Student: The target is a helix-turn-helix transcriptional regulator from Lactobacillaceae, and its sequence is MIVSCIKPKRVNLERIKELREKNNLTKSKMAQLMGFKTTEKYSRRESGEYSFQVDELPVLSEIFHVKIEKFFE
The binder is a nanobody, and its starting sequence is QVQLQESGGGLVQAGGSLRLSCAASGSFSDIDLNTWYRQAPGKQREWVATMYTEDVANYASSVEGRFTLSRDNAKNTVYLQMNSLKPEDTAVYYCNLLQNMRKYWGQGTQVTVSS

Backbone model:
Amino acid sequence: MIVSCIKPKRVNLERIKELREKNNLTKSKMAQLMGFKTTEKYSRRESGEYSFQVDELPVLSEIFHVKIEKFFE
Amino acid sequence: QVQLQESGGGLVQAGGSLRLSCAASGSFSDIDLNTWYRQAPGKQREWVATMYTEDVANYASSVEGRFTLSRDNAKNTVYLQMNSLKPEDTAVYYCNLLQNMRKYWGQGTQVTVSS
């Protein structure tokens, strides 16, 4: 009998970067759209230095018009 | 406070074209994001297109290649050029504007495409 586990999925930062670049959006514009006070707050999330918070992913979904599951590996 | 005025809807034959306008008024000076949605009778509202900057837009696959967004920043007006219209494009079209993290909606404009 094979025991299966629910596998955690990681946020796909490269996919988020690709979506931003495909739409010719700067990190500064992303910070503005997400309500971050500084561009650095967005940049640290996209680089992986800081995690996107769970309630920030729906904002990305609205910005890019893709389903939230598209932001996971 | 932003007030939106949509215009340009109407009746058109299949294969024809329409240009929708969404003009913002009041104290609103810049548009952060413009999104168009549409809703056909008995269906859920669906995303049509989003303009992120004057030169950058993204489109739903059902309209890509046929619809084009543009804007006139001096007038705080965005345009949705709709070409090669099909009966399935029949819907009420809604303009949405984002400014300072607030969303503003227009009242909708009817587009009817006859075969």

Tutor: Everything we say here about structure and binding comes from computation; none of it has been measured in an assay.

Student: Start with M101→R in CDR3, which swaps a flexible, greasy side chain for a long, positively charged one. True or false: it would cost the binder some of its binding to the target.

Tutor: False; binding is predicted to be retained, at about the same level. The contacts can't tell us why, because neither the starting design nor this variant settles into a pose the modelling trusts. The start stays the current lead.

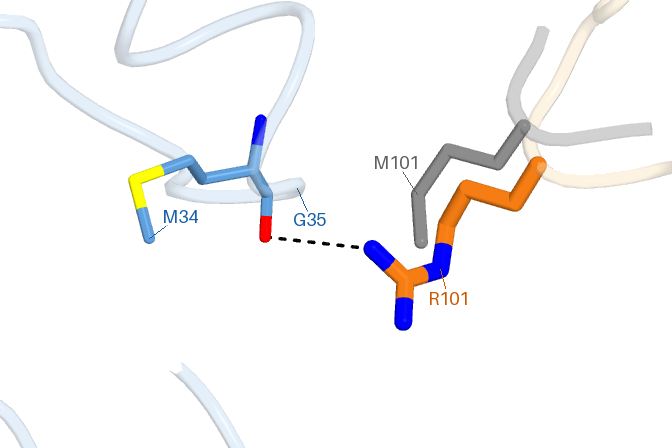
Close-up of M101→R, with the old side chain in gray, the new one in orange and the target's M34 and G35 in blue. The close-ups each come from a single predicted structure, whose polar contacts are dashed; the text counts only contacts that most of the models share.

Student: Next is Y52→S in CDR2, a large aromatic ring traded for a very small polar group. Is it expected to be affinity-enhancing or affinity-reducing?

Tutor: Expected to be reducing, by a plain margin. Again there is no reliable pose before or after, so I can't name a lost contact. The loss of the ring's size and aromatic surface may matter, but that is only an inference. The start remains the lead.

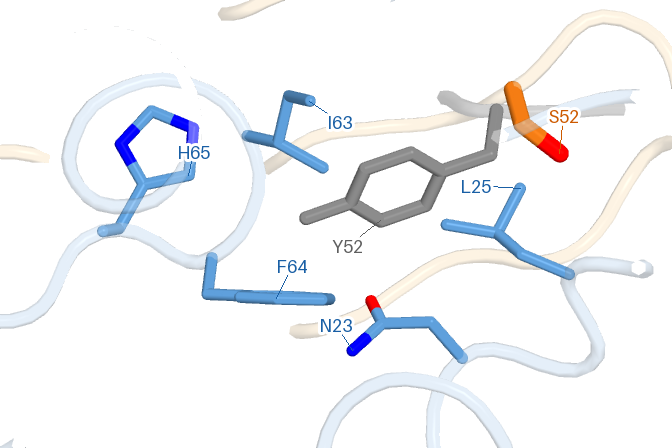
Close-up of Y52→S, with the target's N23, L25, I63, F64 and H65 drawn.

Student: Then L98→I in CDR3, which keeps the side chain greasy and the same size but changes its branching. In which direction does it push binding?

Tutor: Nowhere; it is predicted to stay put. That would fit such a conservative swap, although without a dependable pose the contacts can't confirm it. The change isn't carried forward.

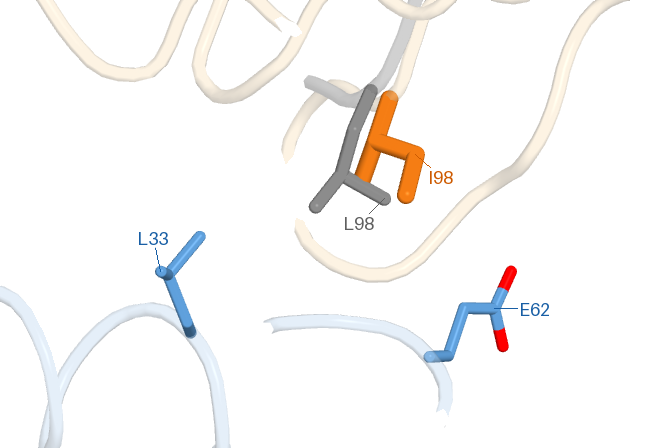
Close-up of L98→I, with the target's L33 and E62 drawn.

Student: Now V56→T in CDR2. The two side chains are similar in size, but threonine brings a hydroxyl. If we make this change, do we lose affinity?

Tutor: No, we are predicted to gain it, and plainly. The position had no trustworthy pose as valine. As threonine, it rests against the target's N23 and N24. A polar side chain probably suits two polar asparagines better than a purely greasy one. V56→T is kept, and this variant becomes the current lead.

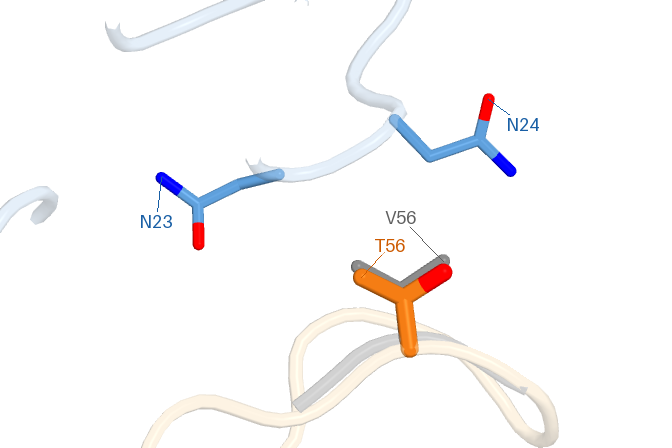
Close-up of V56→T, with the target's N23 and N24 drawn.

Student: Nearby in CDR2 is T53→I, which goes the other way, from polar to greasy. Does it reduce the binder's affinity for the target?

Tutor: Yes, it is predicted to reduce it, and by a lot. T53 makes only a light contact with the target's N24, and with isoleucine the confident pose disappears. Greasy isoleucine may be a poor neighbor for that asparagine, but so slight a contact doesn't explain so large a drop. The lead is unchanged.

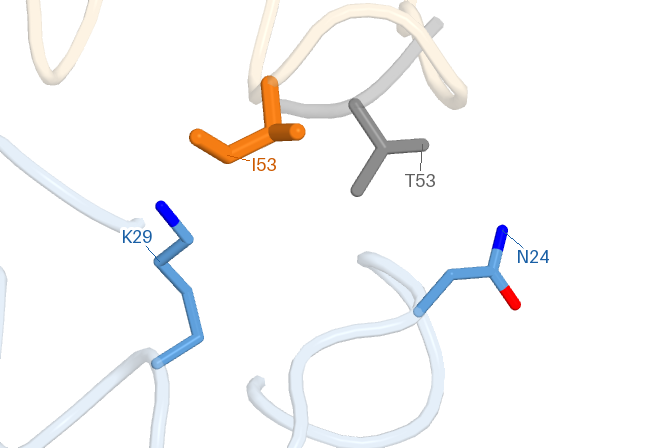
Close-up of T53→I, with the target's N24 and K29 drawn.

Student: In CDR1, D32→Y removes a negative charge and adds a bulky aromatic ring. Does it leave binding unchanged?

Tutor: No, binding is predicted to go up, by a plain step. Oddly, position 32 itself gives up contacts: D32 had a hydrogen bond from its backbone to the target's K29 and another bond to Q32, while Y32 holds no steady contact. Its neighbors gain instead. The binder's I31 now packs against the target's K29 and L33, and T35 against H65. The benefit probably comes through that rearrangement, not from the tyrosine touching the target. D32→Y joins V56→T in the current lead.

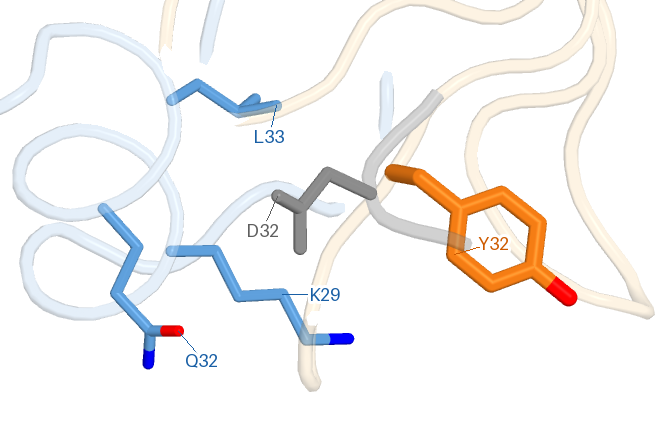
Close-up of D32→Y, with the target's K29, Q32 and L33 drawn.

Student: Consider K103→S in CDR3, a long positive side chain replaced by a short neutral one. True or false: it would cost the binder some of its binding to the target.

Tutor: False; binding is predicted to hold at about the same level. That may be surprising, since K103 forms a salt bridge with the target's E62 and S103 has no steady contact. M101 also lets go of G35. On the other side, T50 reaches H65, L98 packs against I63, and the backbones of N100 and the target's L33 form a hydrogen bond. The gains and losses may roughly cancel. The lead keeps K103.

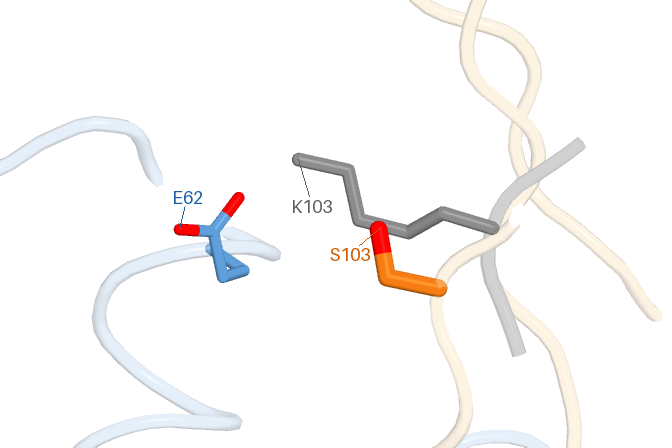
Close-up of K103→S, with the target's E62 drawn.

Student: Back to position 52 with Y52→T, which keeps a hydroxyl but loses the ring. Is it expected to be affinity-enhancing or affinity-reducing?

Tutor: Expected to be reducing, plainly so. In the lead, Y52 packs against the target's N23, L25 and I63 and hydrogen-bonds to the backbone of I63. T52 still touches N23 and L25 and bonds to N23's backbone, but it loses I63 altogether. Threonine is probably too small to cover that greasy patch. New hydrogen bonds from N58 and from the backbone of M101 don't make up for it, and T35 loses H65. Y52 stays.

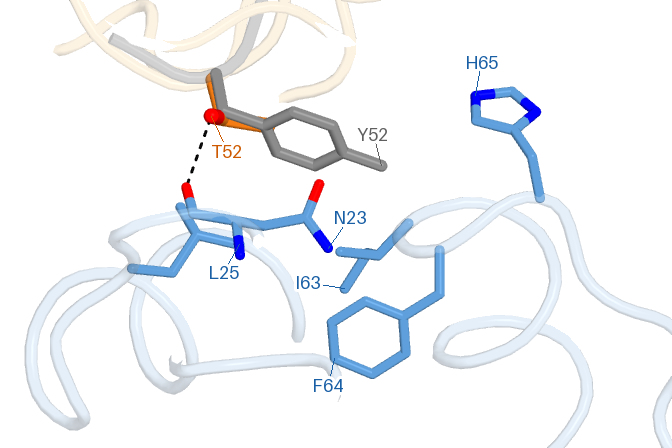
Close-up of Y52→T, with the target's N23, L25, I63, F64 and H65 drawn.

Student: What about Y52→R, which is long like tyrosine but charged and not aromatic? In which direction does it push binding?

Tutor: Downward, and the predicted fall is large. The variant has no confident pose, so the tyrosine's contacts with N23, L25 and I63 can't be counted on any more. A positive charge is likely a poor replacement for an aromatic ring beside leucine and isoleucine. The lead is unchanged.

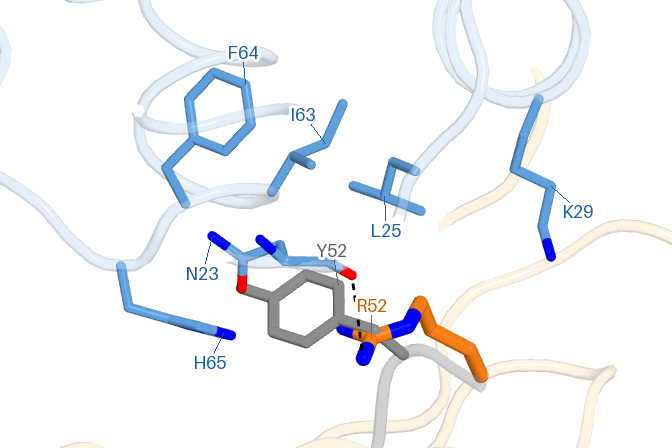
Close-up of Y52→R, with the target's N23, L25, K29, I63, F64 and H65 drawn.

Student: Then try the opposite charge, Y52→D. If we make this change, do we lose affinity?

Tutor: Yes, affinity is predicted to fall a long way. D52 does find a partner, a salt bridge with the target's K29, and the binder's E54 makes another with the same lysine. But the tyrosine's contacts with N23, L25 and I63 are gone, T56 loses its packing on N23 and its hydrogen bond to N24, and T35 loses H65. The new charge pairing apparently can't pay for all that. Y52 stays in the lead.

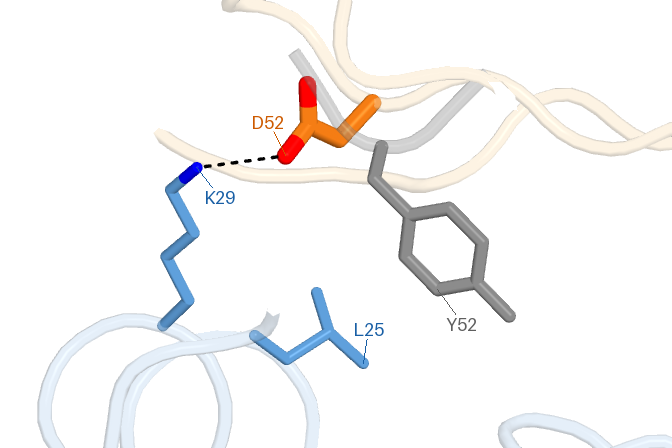
Close-up of Y52→D, with the old binder laid onto the new pose and the target's L25 and K29 drawn.

Student: M101→R was tried on the starting design. Put it on the current lead, with T56 and Y32 in place. Does it reduce the binder's affinity for the target?

Tutor: No, it is predicted to raise it, by a plain step. M101 packs against the target's M34 and G35. R101 keeps M34, exchanges G35 for V59, and forms a backbone-to-backbone hydrogen bond with L33. L98 also gains packing on I63, while T56 loses its packing on N24. Arginine's long carbon chain can plausibly lie along greasy residues such as M34 and V59. The same change made no difference on the start, so its value seems to depend on the rest of the design. M101→R is carried forward.

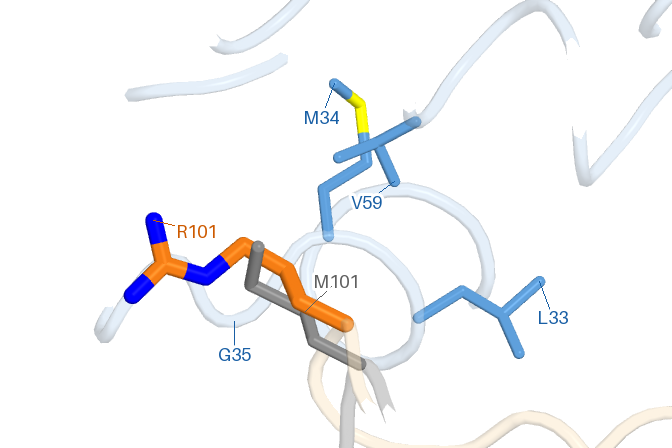
Close-up of M101→R, with the target's L33, M34, G35 and V59 drawn.

Student: Next door is N100→K, which adds length and a positive charge. Does it leave binding unchanged?

Tutor: Yes, it is predicted to be about unchanged. The backbone hydrogen bond between N100 and the target's L33 is lost, and K100 only grazes Q32, L33 and G35. T56 regains its packing on N24, which may offset the loss. The lead keeps N100.

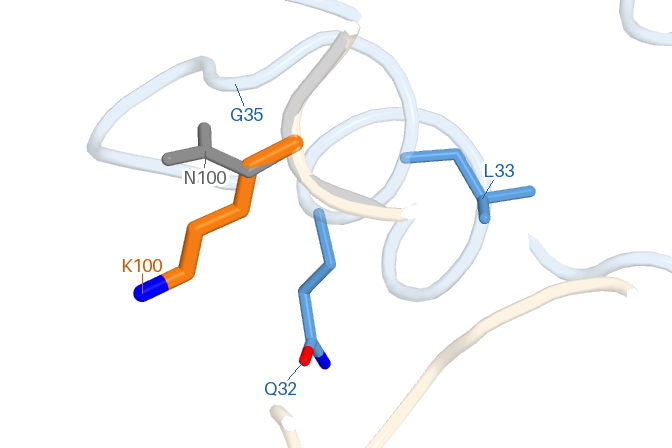
Close-up of N100→K, with the target's Q32, L33 and G35 drawn.

Student: Now K103→S again, this time with R101 present. True or false: it would cost the binder some of its binding to the target.

Tutor: False; it is predicted to gain binding, plainly. The salt bridge from K103 to the target's E62 gives way to a hydrogen bond from S103 to the same residue, and T56 again packs on N24. A small polar side chain can evidently still satisfy the acid, but the contacts don't fully explain why it should beat a lysine. K103→S is kept, and the lead now carries T56, Y32, R101 and S103.

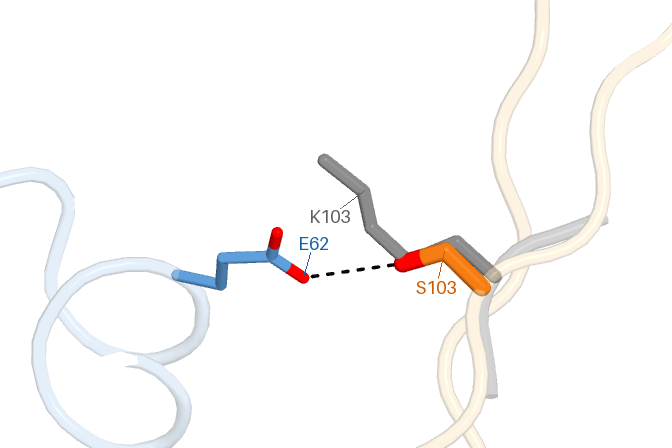
Close-up of K103→S on the lead containing R101, with the target's E62 drawn.

Student: Q99→W, also in CDR3, puts a large aromatic ring where there was a mid-sized polar side chain. Is it expected to be affinity-enhancing or affinity-reducing?

Tutor: Expected to be reducing, by a plain margin. Both Q99 and W99 only brush the target's L33, so the extra bulk buys no new contact. The one listed loss is T56's packing on N24, which is thin evidence for a cause. Q99 stays.

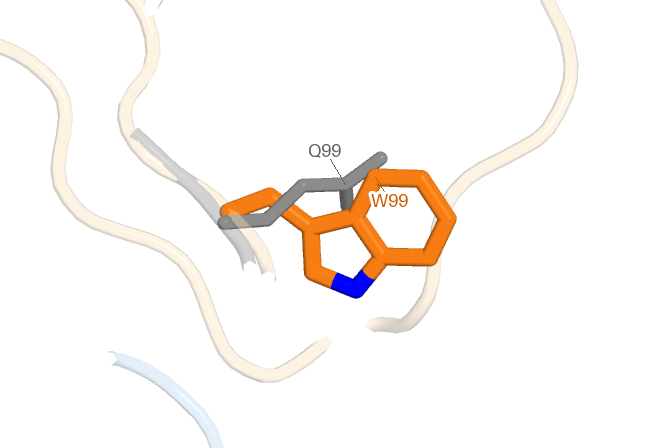
Close-up of Q99→W, where no target residue is close enough to be drawn.

Student: And N100→R, another long positive side chain at position 100? In which direction does it push binding?

Tutor: Nowhere; it is predicted to stay about where it was. The backbone hydrogen bond to the target's L33 is there before and after. Since that bond doesn't use the side chain, it makes sense that the swap matters little. The lead keeps N100.

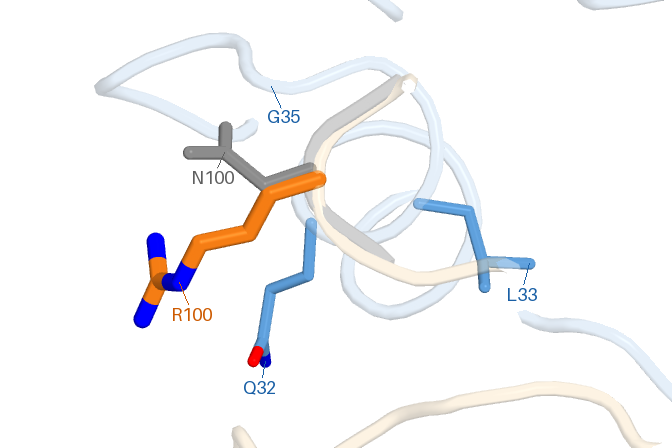
Close-up of N100→R, with the target's Q32, L33 and G35 drawn.

Student: Take S103→Y, which keeps a hydroxyl but adds a big ring. If we make this change, do we lose affinity?

Tutor: Yes, and the predicted loss is large. S103's hydrogen bond to the target's E62 is replaced by packing against it. Y37 picks up a hydrogen bond to E62, but that doesn't rescue the variant. A bulky ring is probably a poor match for a charged acid here. S103 stays.

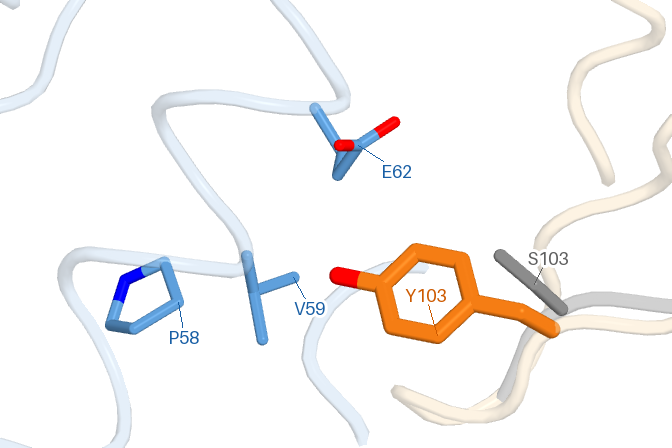
Close-up of S103→Y, with the target's P58, V59 and E62 drawn.

Student: Finally for position 52, Y52→R on this newer lead. Does it reduce the binder's affinity for the target?

Tutor: Yes, it is predicted to reduce it, plainly, though less drastically than on the earlier lead. This time there is a pose to read. R52 holds N23, through packing and a hydrogen bond to its backbone, but loses L25 and I63. T56 also loses its contacts with N23 and N24. Arginine again seems unable to replace the ring against the greasy residues. The lead stands.

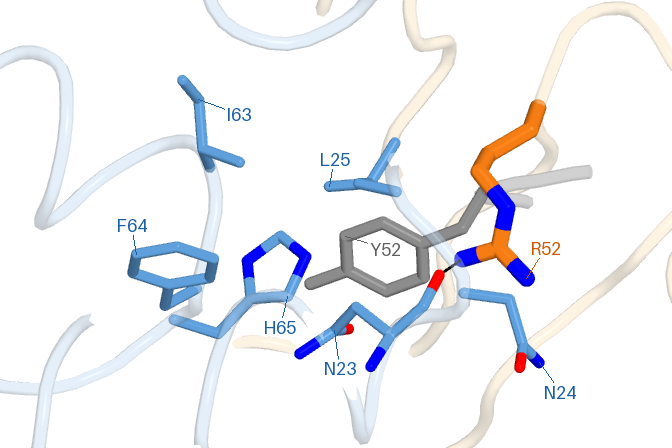
Close-up of Y52→R on the newer lead, with the target's N23, N24, L25, I63, F64 and H65 drawn.

Student: So which design comes out best overall?

Tutor: The one carrying V56→T, D32→Y, M101→R and K103→S. It is predicted to bind far better than the start, with moderate confidence in its interface, and its sequence is QVQLQESGGGLVQAGGSLRLSCAASGSFSDIYLNTWYRQAPGKQREWVATMYTEDTANYASSVEGRFTLSRDNAKNTVYLQMNSLKPEDTAVYYCNLLQNRRSYWGQGTQVTVSS

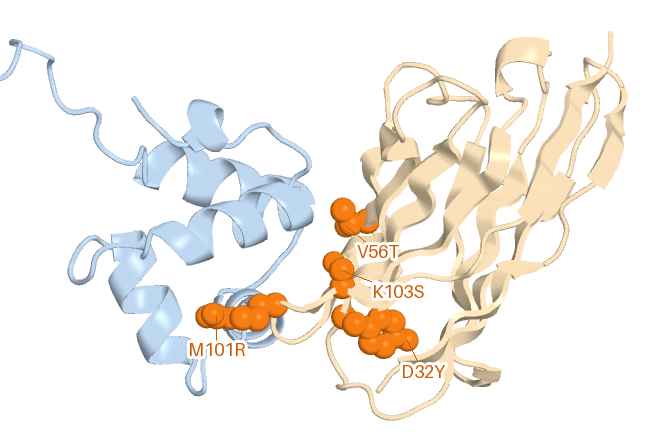
The whole final complex, with the target in pale blue, the binder in pale orange and the side chains that differ from the start as orange spheres.

Student: What does this target want from a binder, then?

Tutor: The predictions favor a large aromatic at position 52, where tyrosine covers the target's N23, L25 and I63; serine, threonine, aspartate and arginine all fare worse. They favor small polar side chains facing the asparagines: threonine over valine at 56, and threonine over isoleucine at 53. Near E62, position 103 does best with a small polar serine. Lysine is tolerable there, but bulky tyrosine is not.

At 101, arginine can lie along M34 and V59, though its benefit appears only once other changes are in place. At 32, tyrosine is preferred to aspartate, apparently by helping its neighbors I31 and T35 settle on K29, L33 and H65. Position 100 contributes mainly through its backbone, so its side chain is fairly free.

What to avoid is charge in place of the ring at 52, grease at 53, and extra aromatic bulk at 99 or 103. Binder residues I31, L33, T35, W47 and T50 also touch the target in the final model, but none of them was varied, so their importance remains open.